# Refining an antibody Fv against the response regulator HssR

The target was HssR, a bacterial response regulator that takes part in sensing heme. The binder was an antibody Fv, a heavy-chain variable domain paired with a light-chain one. Structures and binding outcomes alike were computed here, never measured. Residues are numbered sequentially along each chain.

Target sequence: MVKPFKLGELGARVEAHLRRENRGDSGSTAKFFDSLAINYDKRQVSYQDKEIPLTKKEFDIVELLTRNPGQVFDKERIYEVIWGYDGEGNSSIIVEHIRRIRKKFMEYTEKNYIETVWGIGYKWEN

Starting binder, heavy chain then light chain: VH: EVQLVESGGGLVKPGGSLRLSCAASGFDFDDDALSWVRQTPEKRLEWVATIDLNPSKKYFPDSVQGRFTISRDNAKNSLYLQMNSLRAEDTAVYYCARQDGLSLDNRFDSWGQGTTVTVSS VL: DIVMTQTPLSLSVTPGQPASISCKSSQSLVLSNGKSFLNWYLQKPGQSPQLLIYLASKRASGVPDRFSGSGSGTDFTLKISRVEAEDVGVYYCLQMVSTKFTFGGGTKVEIK

Structure prediction before any mutation:
């Protein structure tokens, strides 16, 4: 299991400084899962330094899952967080978004980062 | 239309091996979990194996653990069951069944016609 | 393993009359999301099993409304409001709560 890169492991002062910059600028808060990197400030996902092009909603889902690795989210909860309570669609579109994210990741790696928890929802593989 | 077609059944002696195949069509095979379910001569249904859309995730009941393996070939839309060290109690009709990956509501929504395995001296 | 117990083992029903089948599990089939992962199947003579009910109470596509499922936790019931000749076969409940699935022993339904 790969630990996420945490700025706090480099020192609390460095971590706090980078967070303050990220609120008004591009920053460097990121997580790493082997060769996969999630840059939250730039809203970029890359594998071995090659960007995986995600739509806005696809990145939002990846952000939700990667900030909470191992936590299971059902379709309704993902829809609520990403589209809000006022969204015009329904949670059934989450299945298609997860499928698209998986297909895009598979162009770069055989590893399955998003796990289906049958009967419940999805989680980020730890 | 969703179709699942099993093949590879037959007569085999105890201790022997047999490989079953299931050819799939009419759906996006890559997104589904797939299972084998057998029906004994007494008409009891027994789940035998599941392979997830992540093919490293495989599940078996204790009765076949270590003797059966399951695999999938997404390029060929095919599911396989390798059965080793076969016993008389493995005699059954073997069905291939689909868990719909477009829904998280655990159910077998499609079944093949079955292939018969007979384990006898 | 979750043990599934079906009763009765068989039913002989006059056409047009109701039928009721019980399925009891040794453990709760309700997960943290409140859903009960209990499914009902019908195997008609010479056919593969077909899905009737999922999530304890939801009818599968194409299933007539004379079929209904109810129950939660450990006690589940399949009802047929008016049995028809095409309803003959063996009915099975199935739990799919975790990664290991178990069927009930089956209930044979016949027309009198």
């Amino acid at each position: 299991m790969v630990k996420p890169f945490k700025l706090g492991e480099l020192g609390a002062r460095v971590e706090a400084h980078l967070r303050r910059e990220n609120r008004g600028d591009s920053g460097s808060t990121a997580k790493f899962f082997d060769s996969l990197a999630i840059n939250y400030d730039k809203r970029q996902v890359s594998y071995q330094d090659k960007e995986i092009p995600l739509t806005k909603k696809e990145f939002d889902i990846v952000e939700l899952l990667t900030r909470n690795p191992g936590q299971v989210f059902d379709k309704e909860r993902i829809y609520e967080v990403i589209w809000g309570y006022d969204g015009e669609g329904n949670s059934s579109i989450i299945v298609e978004h997860i499928r698209r994210i998986r297909k895009k990741f598979m162009e770069y790696t055989e590893k399955n980062y998003i796990e289906t928890v049958w009967g419940i929802g999805y989680k980020w593989e730890n | 239309e969703v179709q699942l077609v099993e093949s590879g059944g037959g007569l085999v002696k105890p201790g022997g091996s047999l490989r079953l195949s299931c050819a799939a069509s009419g759906f996006d095979f890559d997104d589904d979990a797939l299972s084998w379910v057998r029906q004994t001569p007494e008409k009891r249904l027994e789940w035998v194996a599941t392979i997830d859309l992540n093919p490293s995730k495989k599940y078996f009941p204790d009765s076949v653990q270590g003797r059966f393996t399951i695999s999938r070939d997404n390029a060929k839309n095919s599911l396989y069951l390798q059965m080793n060290s076969l016993r008389a109690e493995d005699t059954a009709v073997y069905y291939c069944a689909r868990q719909d990956g477009l829904s998280l509501d655990n159910r077998f929504d499609s079944w093949g016609q079955g292939t018969t395995v007979t384990v006898s001296s | 393993d979750i043990v599934m117990t079906q009763t009765p083992l068989s039913l002989s029903v006059t056409p047009g009359q109701p039928a009721s089948i019980s399925c009891k599990s040794s453990q709760s089939l309700v997960l943290s999301n409140g859903k009960s992962f209990l499914n009902w199947y019908l195997q008609k003579p010479g056919q593969s099993p077909q899905l009737l009910i999922y999530l304890a109470s939801k009818r599968a596509s194409g299933v007539p409304d004379r079929f209904s499922g109810s129950g939660s936790g450990t006690d589940f019931t399949l009802k047929i409001s008016r049995v028809e000749a095409e309803d003959v076969g063996v009915y099975y409940c199935l739990q799919m709560v975790s990664t290991k699935f178990t069927f009930g022993g089956g209930t044979k339904v016949e027309i009198k």

The starting design sat over a target helix rich in basic residues (Arg99, Arg102, Lys103) and a nearby loop and strand carrying Trp118, Gly119 and Tyr122. Heavy-chain Asp30 formed a salt bridge with target Lys103, and heavy-chain Asp31 lay against target Arg99. Heavy-chain Ala33, Gln99 and Asn106 all rested on target Trp118, while heavy-chain Asp52 hydrogen-bonded to it. Heavy-chain Leu53 covered target Arg102, Leu102 met target Val95, and Leu104 filled a spot between target Lys75, Gly121 and Tyr122. The light chain contributed Leu31 against target Ile120, Phe37 against target Gly119, and Asn33, whose side chain hydrogen-bonded to the backbone of Gly119.

Each mutant below was compared with the parent, the best design up to that point.

## Heavy-chain G101L and L102Y

Two neighbors in CDR-H3 changed together. Gly101 had only grazed target Val95 and Trp118, while Leu102 had packed against target Val95. What this double mutant was predicted to do to binding, relative to the parent, was essentially nothing, so the parent stayed. Leu101 now lay on target Trp118, and Tyr102 touched target Val95 and Glu96, with a hydrogen bond to Glu96. These gains did not show up in the ranking, and the contacts do not say why.

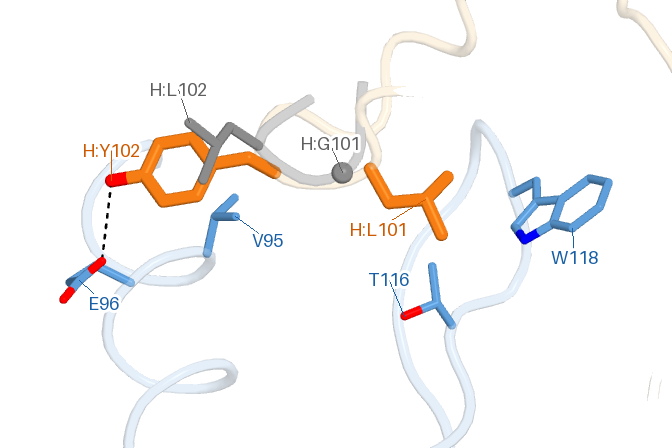
Heavy-chain G101L and L102Y near target Val95, Glu96, Thr116 and Trp118, with the old side chains in gray, the new ones in orange and the target's residues in blue. Dashes in these pictures mark polar contacts in a single prediction; a bond that most other predictions lack is treated as absent in the text.

## Heavy-chain L102F

Here Leu102, which rested on target Val95, was replaced on its own by phenylalanine. For the binder carrying L102F, association with the target was predicted to be disfavored relative to the parent, which was kept. The model did not place Phe102 reliably, so its contacts cannot be read. A likely reason is that the bulky, rigid ring suited this spot less well than the slimmer leucine.

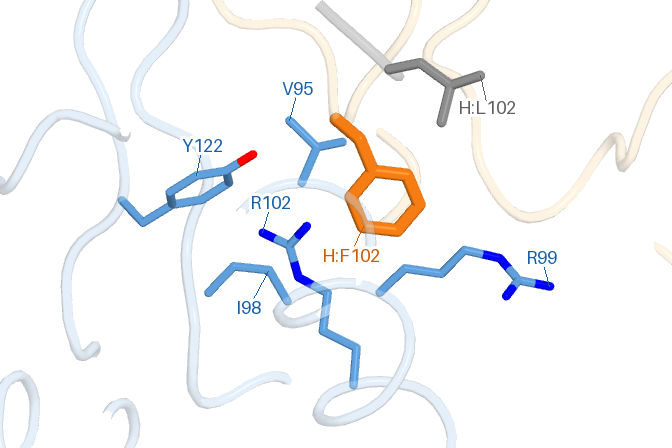
Heavy-chain L102F near target Val95, Ile98, Arg99, Arg102 and Tyr122.

## Heavy-chain N106P

Asn106, late in CDR-H3, had leaned on target Trp118, and the replacement was proline. After N106P, the binder was predicted to bind more tightly, and the mutant became the new parent. Yet Pro106 made only slight contact, with target Gly119, so direct contact does not explain the gain. Proline restricts a backbone, and a steadier loop is one possible reason.

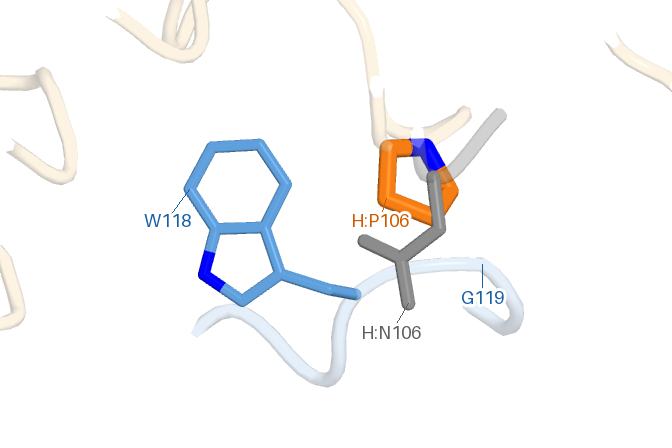
Heavy-chain N106P near target Trp118 and Gly119.

## Heavy-chain D28Q and G101Q

Asp28 in CDR-H1 formed a salt bridge with target Lys103, and Gly101 had light contact with target Val95 and Trp118. Both became glutamine. The predicted effect of this mutant on binding, relative to the parent, was to reduce it, and the parent stayed. Gln28 only brushed target Arg99 and Lys103, and Gln101 touched many residues, all weakly. The salt bridge from heavy-chain Asp30 to Lys103 disappeared too. Neutral glutamine cannot replace an acid's charge beside basic residues, which probably contributed, although the two replacements were not separated.

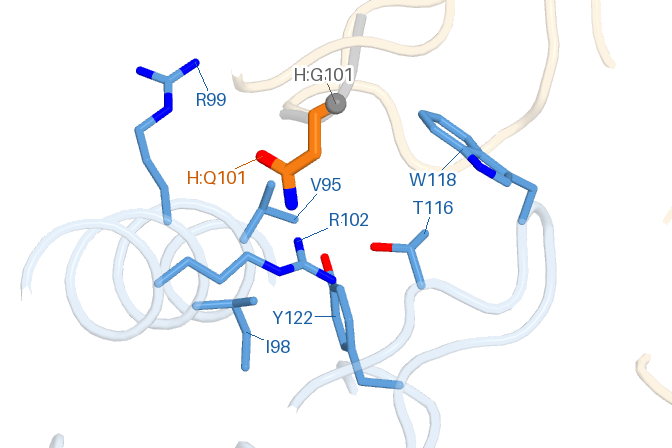
Heavy-chain G101Q near target Val95, Arg99, Arg102, Thr116, Trp118 and Tyr122.

## Heavy-chain D30S, N54D and L102M

Three replacements came together. Asp30 held a salt bridge with target Lys103 and also touched Met106, Asn54 lightly met target Asn112, and Leu102 packed on target Val95. For the binder carrying all three, association with the target was predicted to be favored over the parent, and it became the new parent. Ser30 had no lasting contact, but Asp54 settled against target Asn112, and Met102 reached across target Val95, Glu96 and Arg99. Methionine's long, flexible side chain may have helped by covering more surface, though the trial cannot divide the credit.

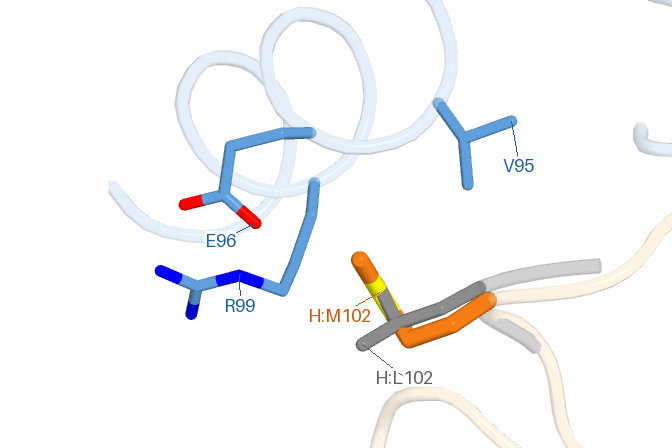
Heavy-chain L102M near target Val95, Glu96 and Arg99.

## Heavy-chain L53I and light-chain N33D

Heavy-chain Leu53 covered target Arg102, and light-chain Asn33 hydrogen-bonded to the backbone of target Gly119. After L53I and N33D, the binder was predicted to bind much more loosely, and the parent was retained. Neither new side chain was placed with any certainty. Isoleucine has a different shape from leucine, and aspartate brings a charge where asparagine was neutral. Either could have disturbed the fit, and the pair leaves the cause open.

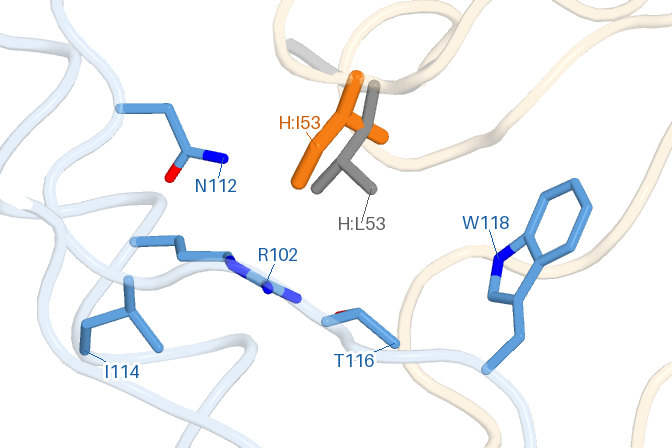
Heavy-chain L53I near target Arg102, Asn112, Ile114, Thr116 and Trp118.

## Light-chain T99Y

Thr99 in CDR-L3 had no lasting contact with the target, and tyrosine took its place. What the T99Y mutant was predicted to do to binding, relative to the parent, was to reduce it greatly, so the parent stayed. Tyr99 just reached target Trp118. That contact does not explain so large a loss, though the added bulk may have crowded its surroundings.

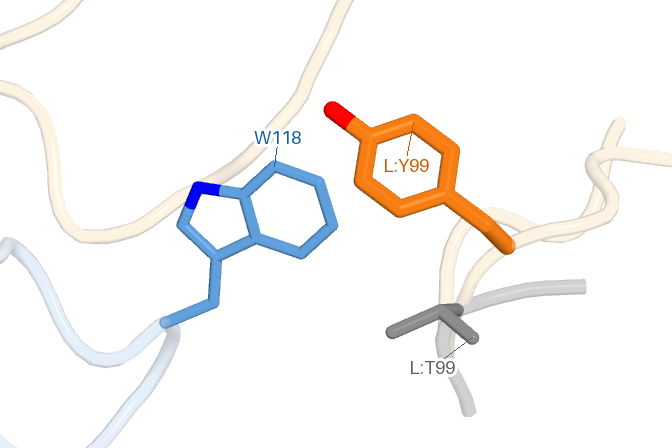
Light-chain T99Y near target Trp118.

## Light-chain V97Y

Val97, also in CDR-L3, stood clear of the target before it was replaced by tyrosine. For the binder carrying V97Y, association with the target was predicted to be on par with the parent, which was kept. Tyr97 found no lasting contact either. A side chain that meets nothing on the target before or after would be expected to matter little.

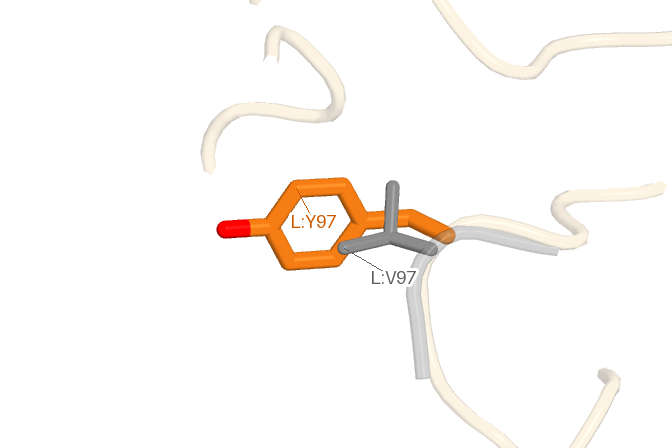
Light-chain V97Y, with no target residue close enough to be drawn.

## Heavy-chain D100V and D105Y

Two CDR-H3 acids were replaced together. Asp100 had slight contact with target Trp118, and Asp105 had slight contact with target Gly119. After D100V and D105Y, the binder was predicted to bind far more loosely, leaving the parent in place. The model could not settle either new side chain. Both replacements removed a negative charge, which may have unsettled the loop, but the faint earlier contacts do not account for the size of the loss.

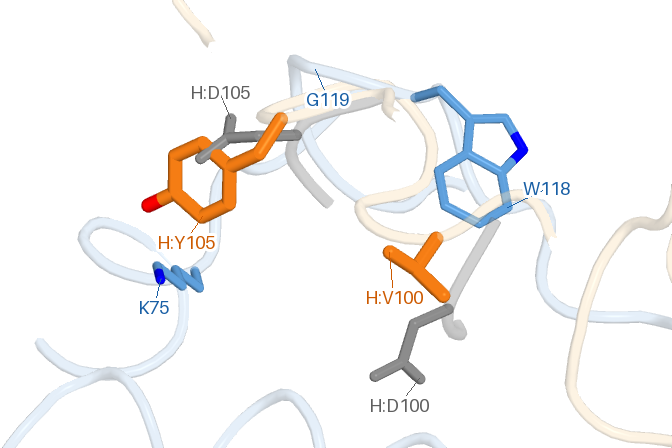
Heavy-chain D100V and D105Y laid onto the earlier design's pose, near target Lys75, Trp118 and Gly119.

## Heavy-chain D100Y

This time Asp100, with its slight contact to target Trp118, changed alone, to tyrosine. The predicted effect of D100Y on binding, relative to the parent, was a large reduction, and the parent stayed. Tyr100 had no dependable position. With no partner change to share the blame, the loss belonged to this replacement. A large aromatic ring is a poor stand-in for a small acid, although the contacts do not show what went wrong.

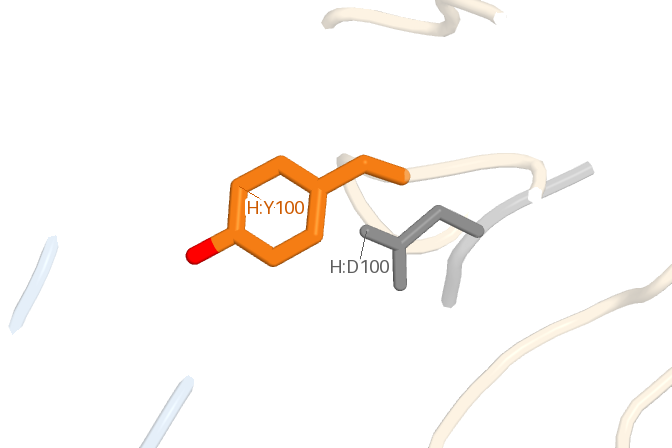
Heavy-chain D100Y, with no target residue close enough to be drawn.

## Heavy-chain D54M and D100W

Asp54 rested on target Asn112, and Asp100 again had its light touch on target Trp118. They became methionine and tryptophan. For the binder carrying both, association with the target was predicted to be strongly disfavored relative to the parent, which was kept. Met54 covered target Met106 and Asn112, but Trp100 only skimmed Arg99, and the whole pose shifted. Heavy-chain Asp105 gained a salt bridge with target Lys75, while Asp52 lost its hydrogen bond to Trp118 and Lys57 its salt bridge with Glu115. The bulk of Trp100 may have forced the shift, though Met54 cannot be cleared.

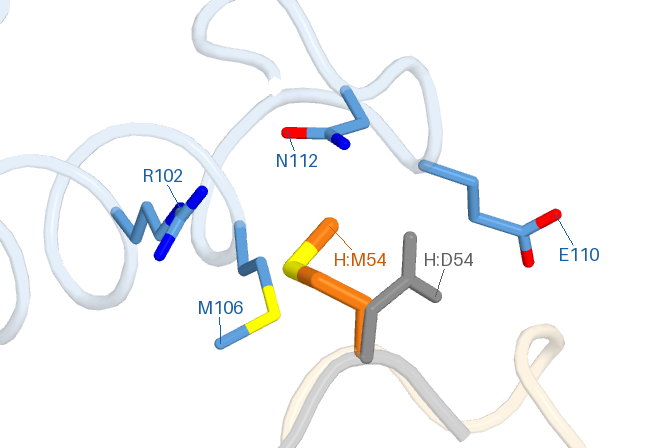
Heavy-chain D54M near target Arg102, Met106, Glu110 and Asn112, with the old binder laid onto the new pose.

## Heavy-chain G101E and S103T

Gly101 grazed target Val95 and Trp118, and Ser103 grazed Trp118. They became glutamate and threonine. After G101E and S103T, the binder was predicted to bind more loosely, and the parent stayed. This happened even though Glu101 formed a salt bridge with target Arg102, hydrogen-bonded to Thr116 and Tyr122, and packed on Trp118. Thr103 lost its touch, Met102 came away from target Arg99, and heavy-chain Asp54 ended up near target Glu125. Repulsion between those two acids may have offset part of the gain.

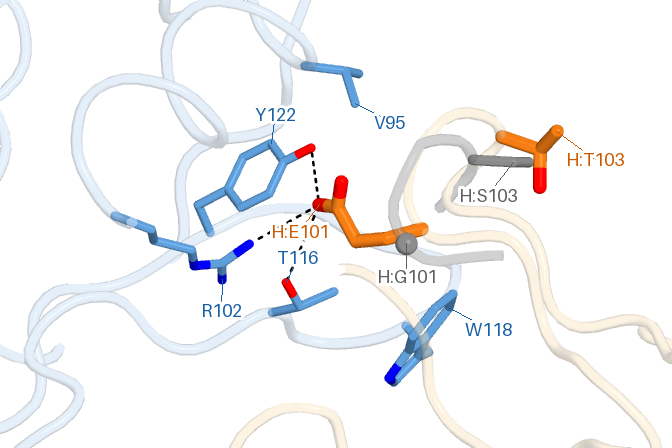
Heavy-chain G101E and S103T near target Val95, Arg102, Thr116, Trp118 and Tyr122.

## Heavy-chain A33W and light-chain F37L

Heavy-chain Ala33 in CDR-H1 sat against target Trp118, and light-chain Phe37 against target Gly119. The predicted effect of this mutant on binding, relative to the parent, was a large improvement, and it became the new parent. Trp33 spread over target Thr116 and Trp118, while Leu37 kept only light contact. Heavy-chain Asp31 gained a salt bridge with Lys103, and Leu53 now reached Met106. Asp52 exchanged its hydrogen bond to Trp118 for one to Asn112, and the Lys57 to Glu115 salt bridge was lost. A broad aromatic surface beside Trp118 is the likeliest benefit, though the two replacements were never tested apart.

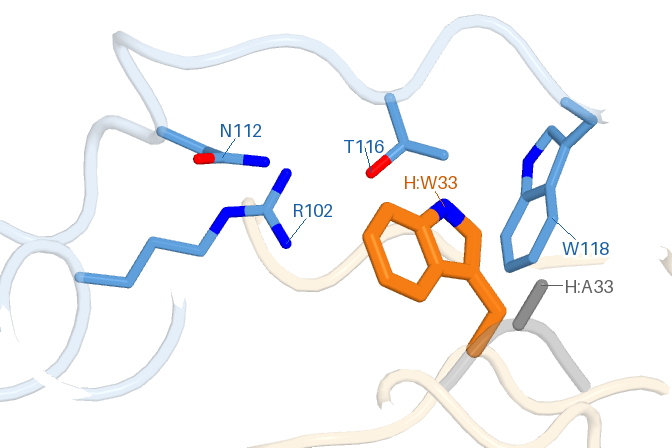
Heavy-chain A33W near target Arg102, Asn112, Thr116 and Trp118.

## Heavy-chain W33M and Q99D

Trp33 covered target Thr116 and Trp118, and Gln99 lightly touched Trp118. They became methionine and aspartate. For the binder carrying both, association with the target was predicted to be heavily disfavored relative to the parent, which remained. Met33 still met Trp118 but not Thr116, and Asp99 had no lasting contact. Leu53 let go of target Met106 and Asn112, although Lys57 regained its salt bridge with Glu115. Methionine lacks tryptophan's wide aromatic face, a probable part of the loss.

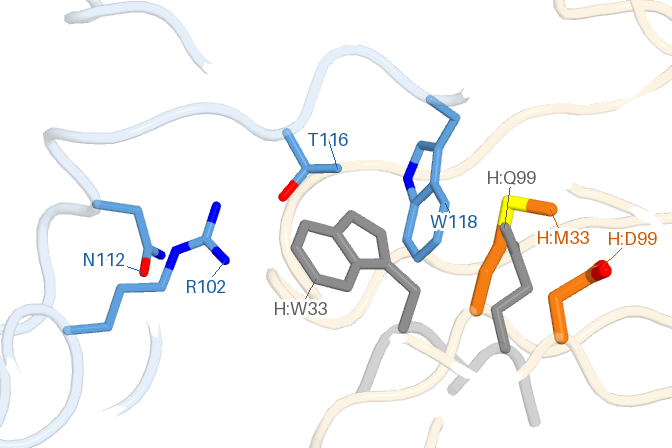
Heavy-chain W33M and Q99D near target Arg102, Asn112, Thr116 and Trp118.

## Heavy-chain L53S

Leu53, packed among target Arg102, Met106 and Asn112, was replaced alone by serine. After L53S, the binder was predicted to bind far more loosely, so the parent stood. Ser53 held no lasting contact. Trp33 came away from Thr116, and the Asp28 salt bridge with Lys103 was lost. Serine is probably too small and polar to cover the surface leucine had filled.

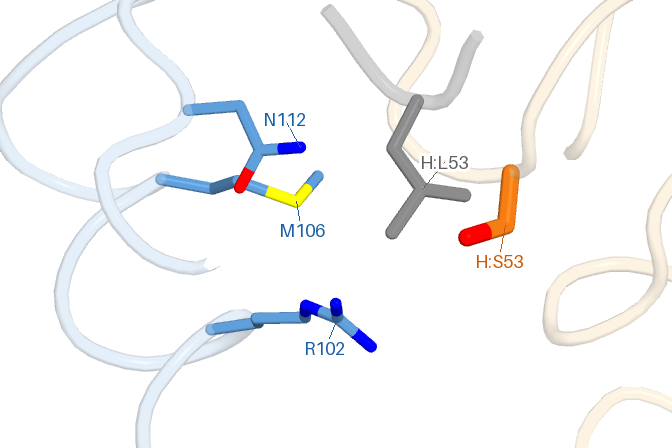
Heavy-chain L53S near target Arg102, Met106 and Asn112.

## The final design

The best design was therefore the parent left standing: the starting binder with heavy-chain D30S, A33W, N54D, L102M and N106P, and light-chain F37L. It was predicted to bind far better than the start.

Final binder, heavy chain then light chain: VH: EVQLVESGGGLVKPGGSLRLSCAASGFDFSDDWLSWVRQTPEKRLEWVATIDLDPSKKYFPDSVQGRFTISRDNAKNSLYLQMNSLRAEDTAVYYCARQDGMSLDPRFDSWGQGTTVTVSS VL: DIVMTQTPLSLSVTPGQPASISCKSSQSLVLSNGKSLLNWYLQKPGQSPQLLIYLASKRASGVPDRFSGSGSGTDFTLKISRVEAEDVGVYYCLQMVSTKFTFGGGTKVEIK

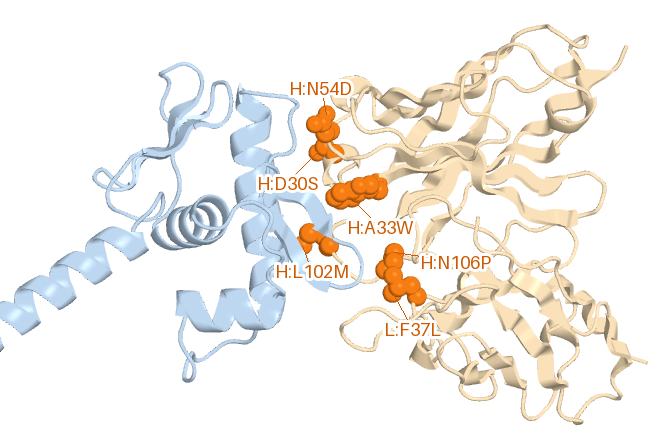
The whole final complex, with the target in pale blue, the binder in pale orange and the side chains that differ from the start as orange spheres.

## What this target wants from a binder

The predictions favored acids in CDR-H1 facing the basic helix. In the final model, heavy-chain Asp28 and Asp31 both paired with target Arg99 and Lys103. Losing Asp28 accompanied a worse result, though alongside another change, while Asp30 proved replaceable in company.

At heavy-chain position 33, a broad aromatic residue over target Thr116 and Trp118 looked best, with the caution that it always changed alongside something else. Position 53 called for leucine: serine alone was heavily penalized, and isoleucine fared badly in a pair. Aspartate at 54 suited target Asn112 within the winning combination.

In CDR-H3, methionine at 102 did well in company, whereas phenylalanine alone did not. Proline at 106 helped by itself. Asp100 is best left alone, since every bulkier, uncharged replacement was strongly disfavored, and tyrosine failed unaided. Larger side chains at 101 never brought a gain, even when they added contacts. Leu104, never varied, stayed buried against target Lys75, Gly121 and Tyr122.

On the light chain, the predictions favored keeping Asn33 for target Gly119, although its one replacement came in a pair, and avoiding tyrosine at 99. Position 97 appeared indifferent to tyrosine.